# Antibody mutations against ribosomal protein uL18

Our target is the large ribosomal subunit protein uL18 from Escherichia coli: MDKKSARIRRATRARRKLQELGATRLVVHRTPRHIYAQVIAPNGSEVLVAASTVEKAIAEQLKYTGNKDAAAAVGKAVAERALEKGIKDVSFDRSGFQYHGRVQALADAAREAGLQF

We start from this antibody Fv, numbered sequentially along each chain: VH: EVQLVQSGAEVKKPGESLKISCKGSGYTFTDYGIGWVRQMPGKGLEWMGDIVIEKDKPYYSEKFKVQVTISADKSISTAYLQWSSLKASDTAMYYCARINTEDDLYLDYWGQGTLVTVSS VL: DIVMTQTPLSLSVTPGQPASISCRSSQSLKYPGREDRLHWYLQKPGQSPQLLIYEVSKRYEGVPDRFSGSGSGTDFTLKISRVEAEDVGVYYCMQARQDPYTFGQGTKVEIK

In silico complex, binder last:
């Protein structure tokens, strides 16, 4: 079983649990080059806000778009966008990624910007 | 297997131009950076600068900014370091290294080095 | 530029004894929510440098557990719990917190 398949199974189990609780979710995904974050409605399908390093405004302020600095920038941006829409409380969905490195950097920046989870 | 293979040793005279290369293989070249490090004979390591391959954008240490050009050719997965006019003080070993950009900007793979000798 | 200062610049060690190398930065390498960007490299005689420790304390793949890193902010330490003959070479700290990245002067470790 490769790492991608194991990650997908972990993410599926966690996502089902959060959907059953009716939570607004902060969802994170990463690739070698880019970092993505979305805030998704309790119904599990509507993206309420998003931020990522593919956005020109975010990418232009970063030397590398896939590192911890990039993750922090995305976390701050998605949190600020969520707060502008009155979304303060979320459940963190790390999409099966381990809570360290870039995923942790994104989460810490989102909390520092005022998002609660 | 990730590898960085540099061009061979060079013996040059002052005033000549030179372009040395660093070819990356075993990974997606555009996902990472390439840094250049100088080591003068008997001396320590000096950071010269790097290039963000995907953006085709070099960054230089101030000491080297006007002395060298850092570039890359994405189509052949190769980074370059070049001088328009060599000086005897450019005699050194030059290393390229891959900048790990998925984590925290450490130099995980190094080339074998290119010895450049500049003598009148 | 952030200046990295290593002490000592040279270290002669009896085999099997511990060694400790200090690295001090002219500016804090801390950033809230992220590990300090301080890495250690070893250049064995006649070889290219190789990564030993990244993010202060994380051993790179294949690095023996007798190597450990610690520190934060401006003060960092590399320790070798029991020096072996293969550990001879020059050790460099490097910061990647801020462009341009910079190395310390190096610490030469020899067996006496």
């Amino acid at each position: 079983m490769d790492k991608k398949s194991a990650r997908i199974r972990r993410a599926t189990r966690a996502r089902r649990k959060l959907q059953e609780l009716g939570a607004t979710r902060l969802v994170v995904h990463r690739t070698p080059r880019h970092i993505y974050a979305q805030v998704i409605a309790p119904n599990g399908s509507e993206v309420l806000v998003a931020a990522s390093t593919v956005e020109k405004a975010i990418a232009e302020q970063l030397k590398y778009t896939g590192n911890k600095d990039a993750a922090a920038a995305v976390g701050k941006a998605v949190a600020e966008r969520a707060l502008e829409k009155g979304i303060k409380d979320v459940s963190f969905d790390r999409s099966g990624f381990q809570y360290h490195g870039r995923v942790q950097a994104l989460a810490d920046a989102a909390r520092e910007a005022g998002l609660q989870f | 297997e990730v590898q960085l293979v540099q061009s061979g040793a060079e013996v040059k005279k002052p005033g000549e131009s030179l372009k040395i290369s660093c070819k990356g293989s075993g990974y997606t070249f555009t996902d990472y950076g390439i840094g250049w490090v100088r080591q003068m004979p008997g001396k320590g390591l000096e950071w010269m600068g790097d290039i963000v391959i995907e953006k085709d954008k070099p960054y230089y240490s101030e000491k080297f900014k006007v002395q060298v050009t850092i570039s890359a050719d994405k189509s052949i997965s190769t980074a370059y370091l070049q001088w328009s006019s060599l000086k005897a003080s450019d005699t050194a070993m030059y290393y390229c290294a891959r900048i790990n950009t998925e984590d925290d900007l450490y130099l995980d793979y190094w080339g074998q080095g290119t010895l450049v000798t500049v003598s009148s | 530029d952030i200046v990295m200062t290593q002490t000592p610049l040279s270290l002669s060690v009896t085999p099997g004894q511990p060694a400790s190398i200090s690295c001090r930065s002219s500016q804090s390498l801390k950033y809230p929510g992220r590990e300090d960007r301080l890495h250690w490299y070893l250049q064995k005689p006649g070889q290219s440098p190789q990564l030993l420790i990244y993010e202060v304390s994380k051993r790179y793949e294949g690095v023996p557990d007798r190597f450990s890193g610690s520190g934060s902010g401006t003060d960092f330490t590399l320790k070798i719990s029991r020096v072996e003959a293969e550990d001879v070479g020059v050790y460099y700290c490097m910061q990647a917190r801020q462009d341009p990245y910079t190395f310390g002067q190096g610490t030469k470790v020899e067996i006496k």

All structures and binding effects here are computed, not measured.

## Around the target's P32 and Y64

We begin in VH, with E to F at position 102, which seems to diminish predicted affinity slightly. Both side chains rest against the target's P32, but the variant lacks a backbone hydrogen bond to the target's R102, and neighbouring VH T101 loses one to the target's N67. The ring may unsettle this loop, CDR-H3. We keep the starting design as our parent sequence.

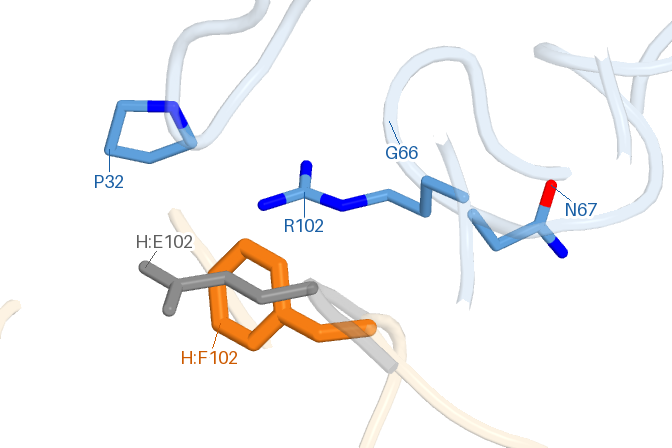
VH E to F at position 102, with the old side chain in gray, the new one in orange, and the target's P32, N67 and R102 in blue. Dashes in these pictures mark polar contacts in a single prediction; the text follows the consensus of the predictions, so the two can differ.

Now take G to P at position 33 of VH. Predicted affinity goes up. Glycine hardly reaches the target's Y64, whereas proline sits against it, plausibly filling a gap beside the aromatic ring. Some hydrogen bonds disappear elsewhere, but VH E54 and E102 gain salt bridges to the target's R33 and R102, respectively. This becomes the parent sequence.

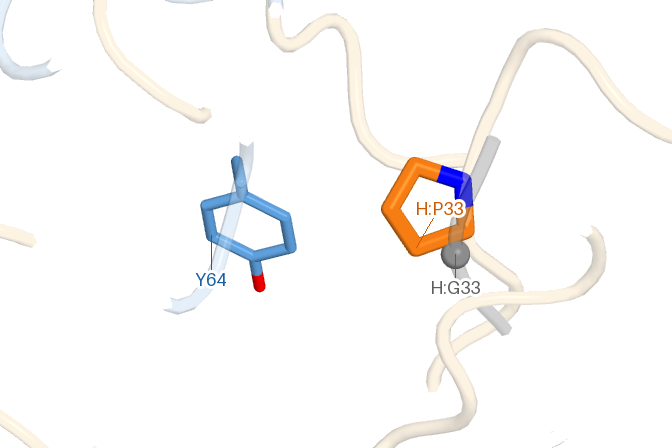
VH G to P at position 33, beside the target's Y64.

Our next variant combines VH D to Y at position 50, VH L to W at position 105 and VL D to E at position 99. It is expected to bind far less strongly. In the parent sequence, both aspartates pair with the target's K63, and the leucine lies against its Y64. No reliable bound arrangement emerges for the variant, so we cannot trace the damage to a particular contact.

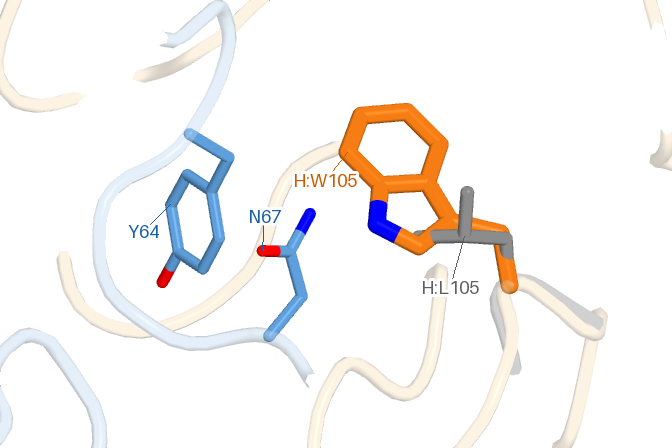
VH L to W at position 105, near the target's Y64 and N67.

Suppose we put aromatics into VH: T to W at position 101, D to Y at position 103 and L to W at position 105. Together they seem to diminish predicted affinity sharply. The original threonine and leucine both touch the target's Y64, while the aspartate grazes its K68. Crowding is possible, but the new complex is too uncertain to show it.

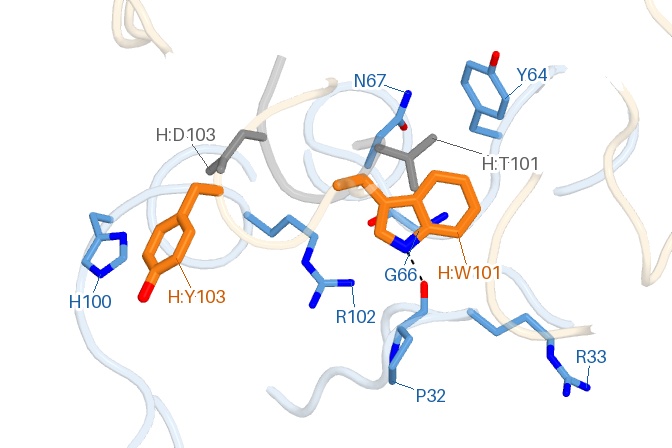
VH T to W at position 101 and D to Y at position 103, with the target's P32, Y64 and R102.

Next come VH Y to Q at position 59, VL G to D at position 33 and VL R to E at position 34. Predicted affinity goes far down. The old tyrosine and arginine lean on the target's K63 and K68, and the glycine lies near its D108. An added acid might be repelled there, though we have no dependable structure to check.

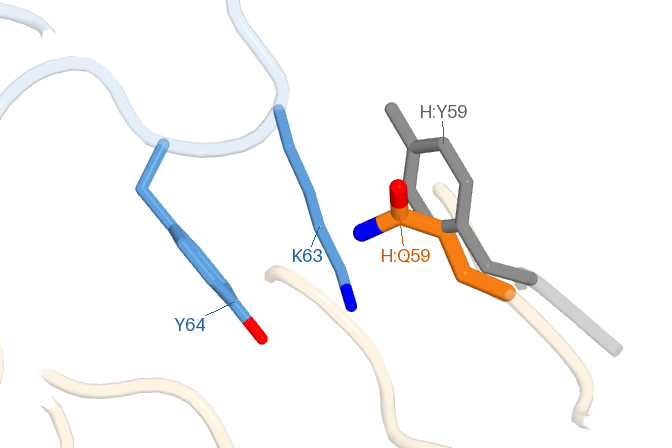
VH Y to Q at position 59, beside the target's K63 and Y64.

## Along the target's K63 to D69

The variant with T to Q at position 101 of VH probably binds less strongly, as modelled. Glutamine keeps the contact with the target's Y64 and adds hydrogen bonds to the target backbone at P32 and G66, while VH D104 leaves the target's K68. These contacts do not readily explain the decline: new hydrogen bonds are no guarantee of improvement.

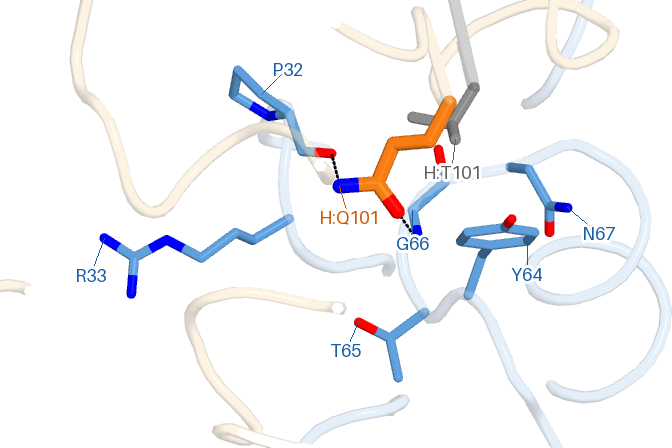
VH T to Q at position 101, among the target's P32, Y64 and G66.

In VL, D to L at position 99 seems to diminish predicted affinity. Aspartate forms a salt bridge with the target's K63, and leucine only brushes that lysine. VL Y101 also loses its hydrogen bond to the target's Y64. The likely lesson is that a nonpolar side chain cannot replace this charge partner.

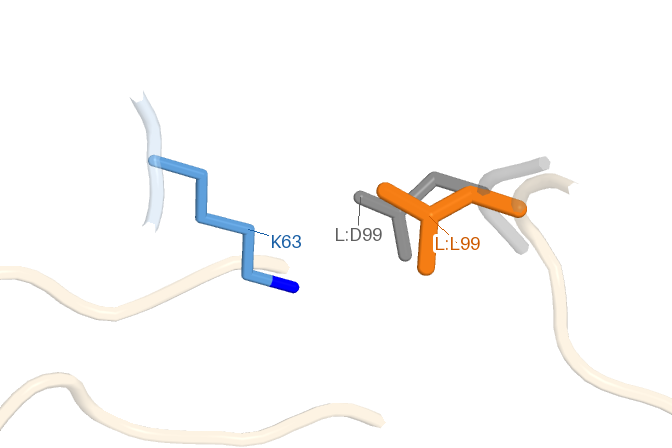
VL D to L at position 99, next to the target's K63.

Now we pair VH E to W at position 102 with VL R to L at position 34. Predicted affinity goes down. Tryptophan still touches the target's P32 and R102, but gives up the salt bridge to the latter. Leucine stays against the target's K68 and reaches its A105. VH E54 loses its salt bridge too, and either mutation could be responsible.

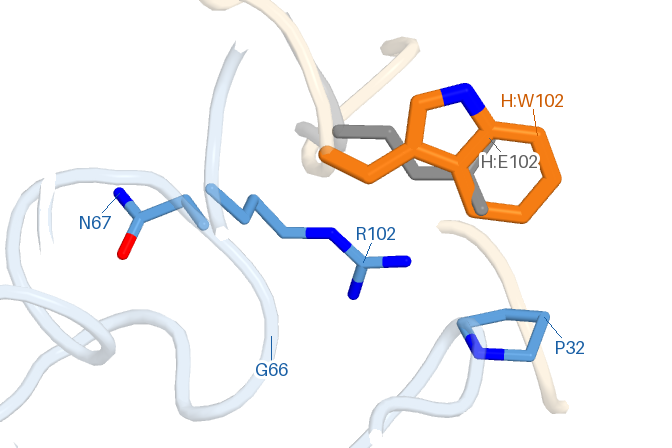
VH E to W at position 102, with the target's P32 and R102.

With Y to R at position 31 of VL, the variant is expected to bind about as strongly. A hydrogen bond to the target's D69 becomes a salt bridge. Meanwhile VH E54 loses its salt bridge and VH K55 its bonds to the target backbone, which may cancel any gain. The parent sequence stays.

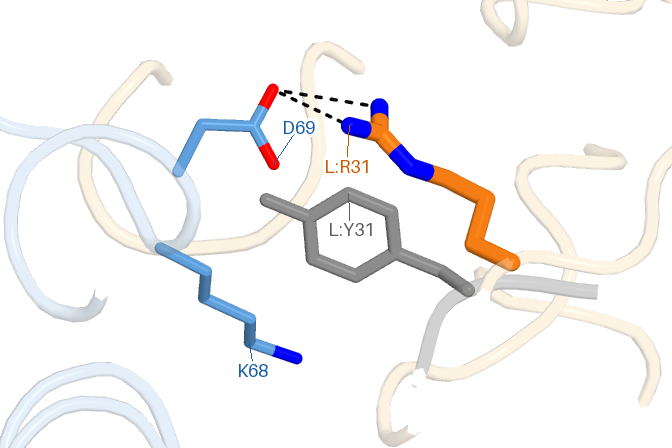
VL Y to R at position 31, near the target's K68 and D69.

## The target's helices and neighbouring loops

Consider VH T to I at position 30, VH E to D at position 54 and VL G to Y at position 33. Together they seem to enhance predicted affinity. Isoleucine settles against the target's R33, which threonine only skims, and the shorter acid keeps its salt bridge to that arginine. Tyrosine lies along the target's helix at D108, A109 and E112, where glycine offers almost nothing. Added packing is a plausible cause, although we cannot divide the credit. All three mutations enter the parent sequence.

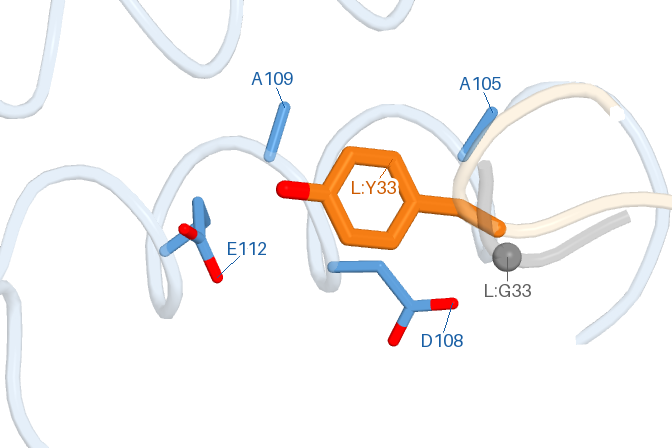
VL G to Y at position 33, with the target's D108, A109 and E112.

From there we try VH Y to K at position 59, VL Y to I at position 33 and VL R to Y at position 37. Predicted affinity drops steeply. Lysine still touches the target's K63, but brings a like charge. Isoleucine falls short of the target's E112, and the new tyrosine trades a salt bridge to the target's D69 for a hydrogen bond. VL R34 loses its bridge there as well. Each change could contribute.

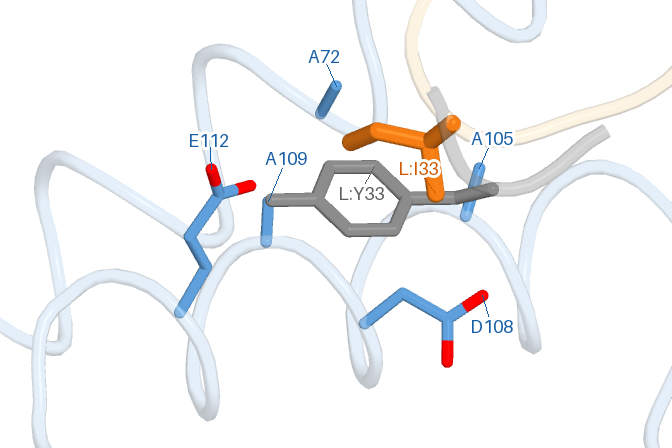
VL Y to I at position 33, with the target's D108, A109 and E112.

The variant with Y to F at position 101 of VL is predicted to bind about as strongly. Removing the hydroxyl removes a hydrogen bond to the target's Y64, leaving only a glancing contact. That bond appears dispensable, or shifts elsewhere make up for it. We keep the tyrosine.

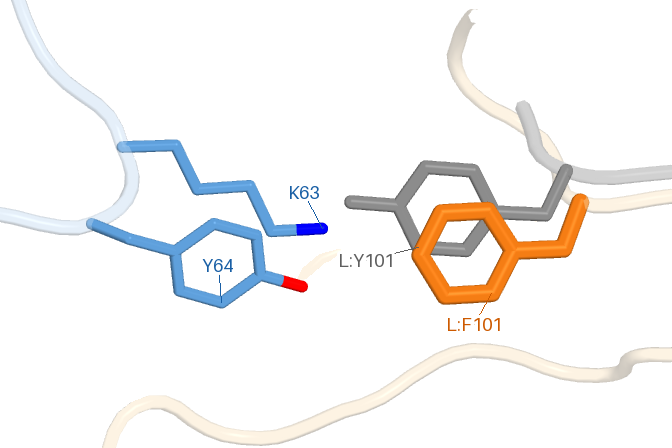
VL Y to F at position 101, beside the target's K63 and Y64.

Next we combine VH K to E at position 55, VH T to Y at position 101 and VL R to K at position 34. They seem to diminish modelled affinity greatly. The original lysine bonds to the target backbone at L62 and K63, whereas glutamate, a poor partner for backbone carbonyls, finds no lasting contact. VL K34 abandons the target's K68 and D69 for its Q104. The tyrosine adds contacts with the target's P32, G66 and N67, apparently without offsetting these losses.

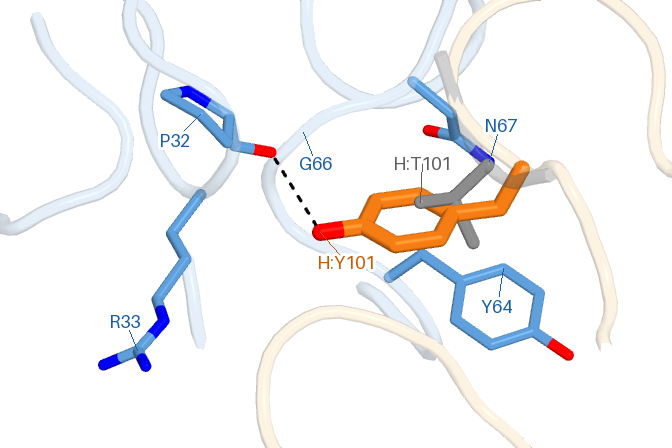
VH T to Y at position 101, among the target's P32, Y64, G66 and N67.

## Around the target's R102 and D69

Within VH, take Y to R at position 32, E to W at position 102 and L to W at position 105. Predicted affinity goes far down. Position 32 has little contact either way. VH W102 loses glutamate's hold on the target's P32 and R102. VH W105 reaches the target's K63 as well as Y64, but VH D50 loses its hydrogen bond to that tyrosine. The added bulk may distort the fit.

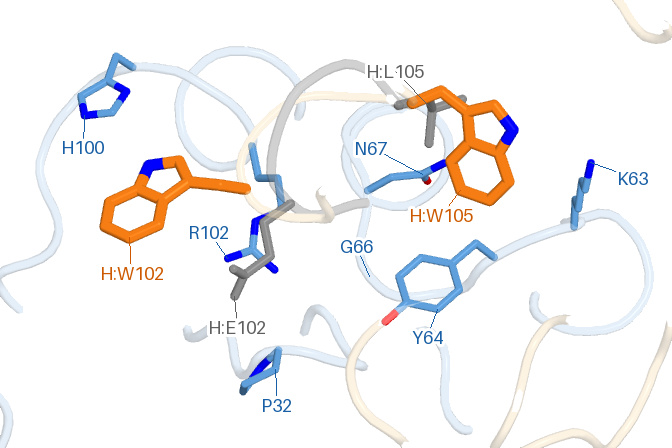
VH E to W at position 102 and L to W at position 105, with the target's P32, K63, Y64 and R102.

A variant with VH E to I at position 102 and VL Y to R at position 31 is expected to bind about as strongly. Isoleucine preserves the packing against the target's P32 and R102 without the salt bridge. Arginine turns a faint contact with the target's D69 into a charge pair, while VH D104 loses one with the target's K68. Gains and losses may balance, and we leave the parent sequence unchanged.

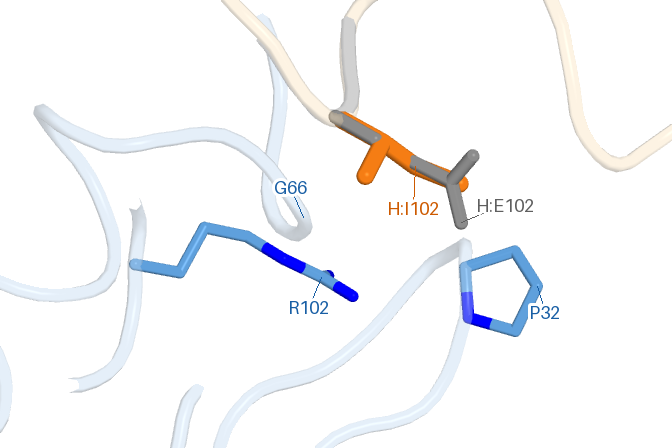
VH E to I at position 102, near the target's P32, G66 and R102.

Now take VH Y to I at position 32, VL Y to R at position 31 and VL Y to N at position 33. The set seems to diminish predicted affinity. Isoleucine loses a marginal contact with the target's P32. Arginine again pairs with the target's D69, but sits near its positive K68. Asparagine bonds to the target's E112 yet no longer covers its A109, so reduced packing on the helix may be part of the cost.

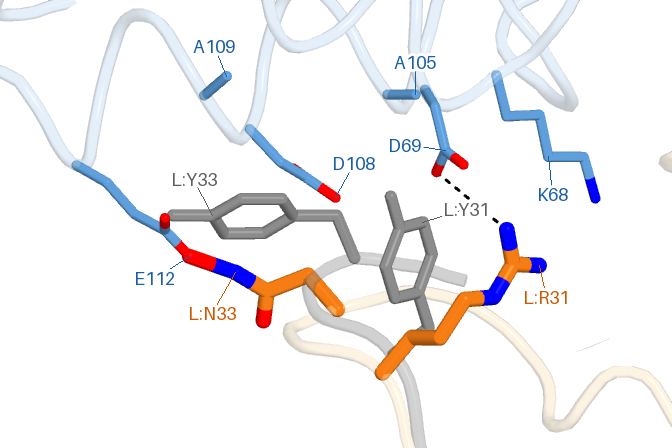
VL Y to N at position 33 and Y to R at position 31, with the target's K68, D69, D108 and E112.

In VH, we pair K to R at position 55 with E to I at position 102. Predicted affinity goes up slightly. Arginine bonds to the target backbone at K63, where lysine also reaches L62. Isoleucine again keeps the packing against the target's P32 and R102 and gives up the salt bridge. The contacts do not explain this small gain. Both mutations join the parent sequence.

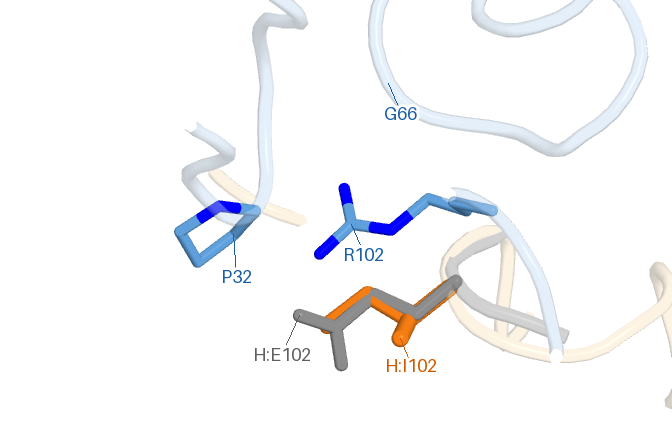
VH E to I at position 102, beside the target's P32 and R102.

In VL, we try Y to R at position 31 with R to A at position 34. This variant probably binds about as strongly, by the prediction. Alanine still touches the target's K68 but cannot pair with its D69, while VL R31 replaces tyrosine's hydrogen bond to that acid with a salt bridge. One arginine may be standing in for the other. We keep the parent sequence.

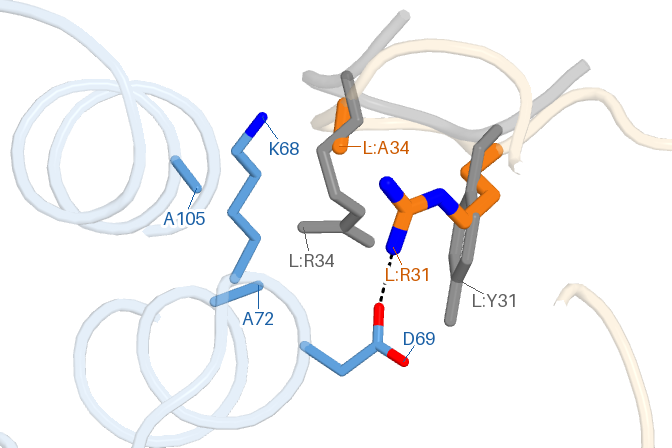
VL R to A at position 34 and Y to R at position 31, near the target's K68 and D69.

## The whole interface

The best design overall carries VH I30, P33, D54, R55 and I102, together with VL Y33. It is predicted to bind far more strongly than the start, with moderate confidence in the modelled interface.

Here is its sequence: VH: EVQLVQSGAEVKKPGESLKISCKGSGYTFIDYPIGWVRQMPGKGLEWMGDIVIDRDKPYYSEKFKVQVTISADKSISTAYLQWSSLKASDTAMYYCARINTIDDLYLDYWGQGTLVTVSS VL: DIVMTQTPLSLSVTPGQPASISCRSSQSLKYPYREDRLHWYLQKPGQSPQLLIYEVSKRYEGVPDRFSGSGSGTDFTLKISRVEAEDVGVYYCMQARQDPYTFGQGTKVEIK

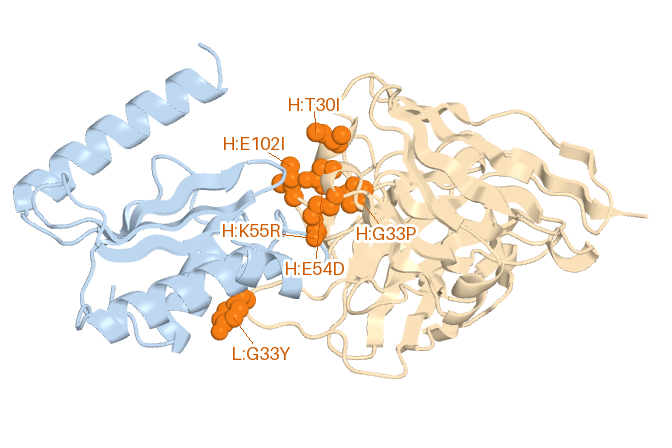
The final complex, with the target in pale blue, the binder in pale orange and side chains that differ from the start as orange spheres.

So what does uL18 want from a binder? The predictions favor compact side chains around its Y64, supplied by VH P33, V52, T101 and L105. The proline is the one improvement we see in isolation. They also favor acids facing the target's basic residues: VH D31 and D54 for R33, VH D50 and VL D99 for K63, and VL E55 for K68. At the target's K63, VH Y59 adds packing and a basic residue at VH position 55 bonds to the backbone.

The target's D69 appears to suit arginine partners, here VL R34 and R37. The favored combinations also put tyrosine at VL position 33 against the helix, isoleucine at VH position 30 against the target's R33, and isoleucine or glutamate at VH position 102 against its P32 and R102.

The predictions argue against a nonpolar replacement for VL D99, against enlarging VH T101, and against aromatics at VH positions 102 and 105, although the evidence at 105 comes only from combined mutations. They favor adding packing where a small residue scarcely reaches the target, while keeping charge partners for its R33, K63 and D69.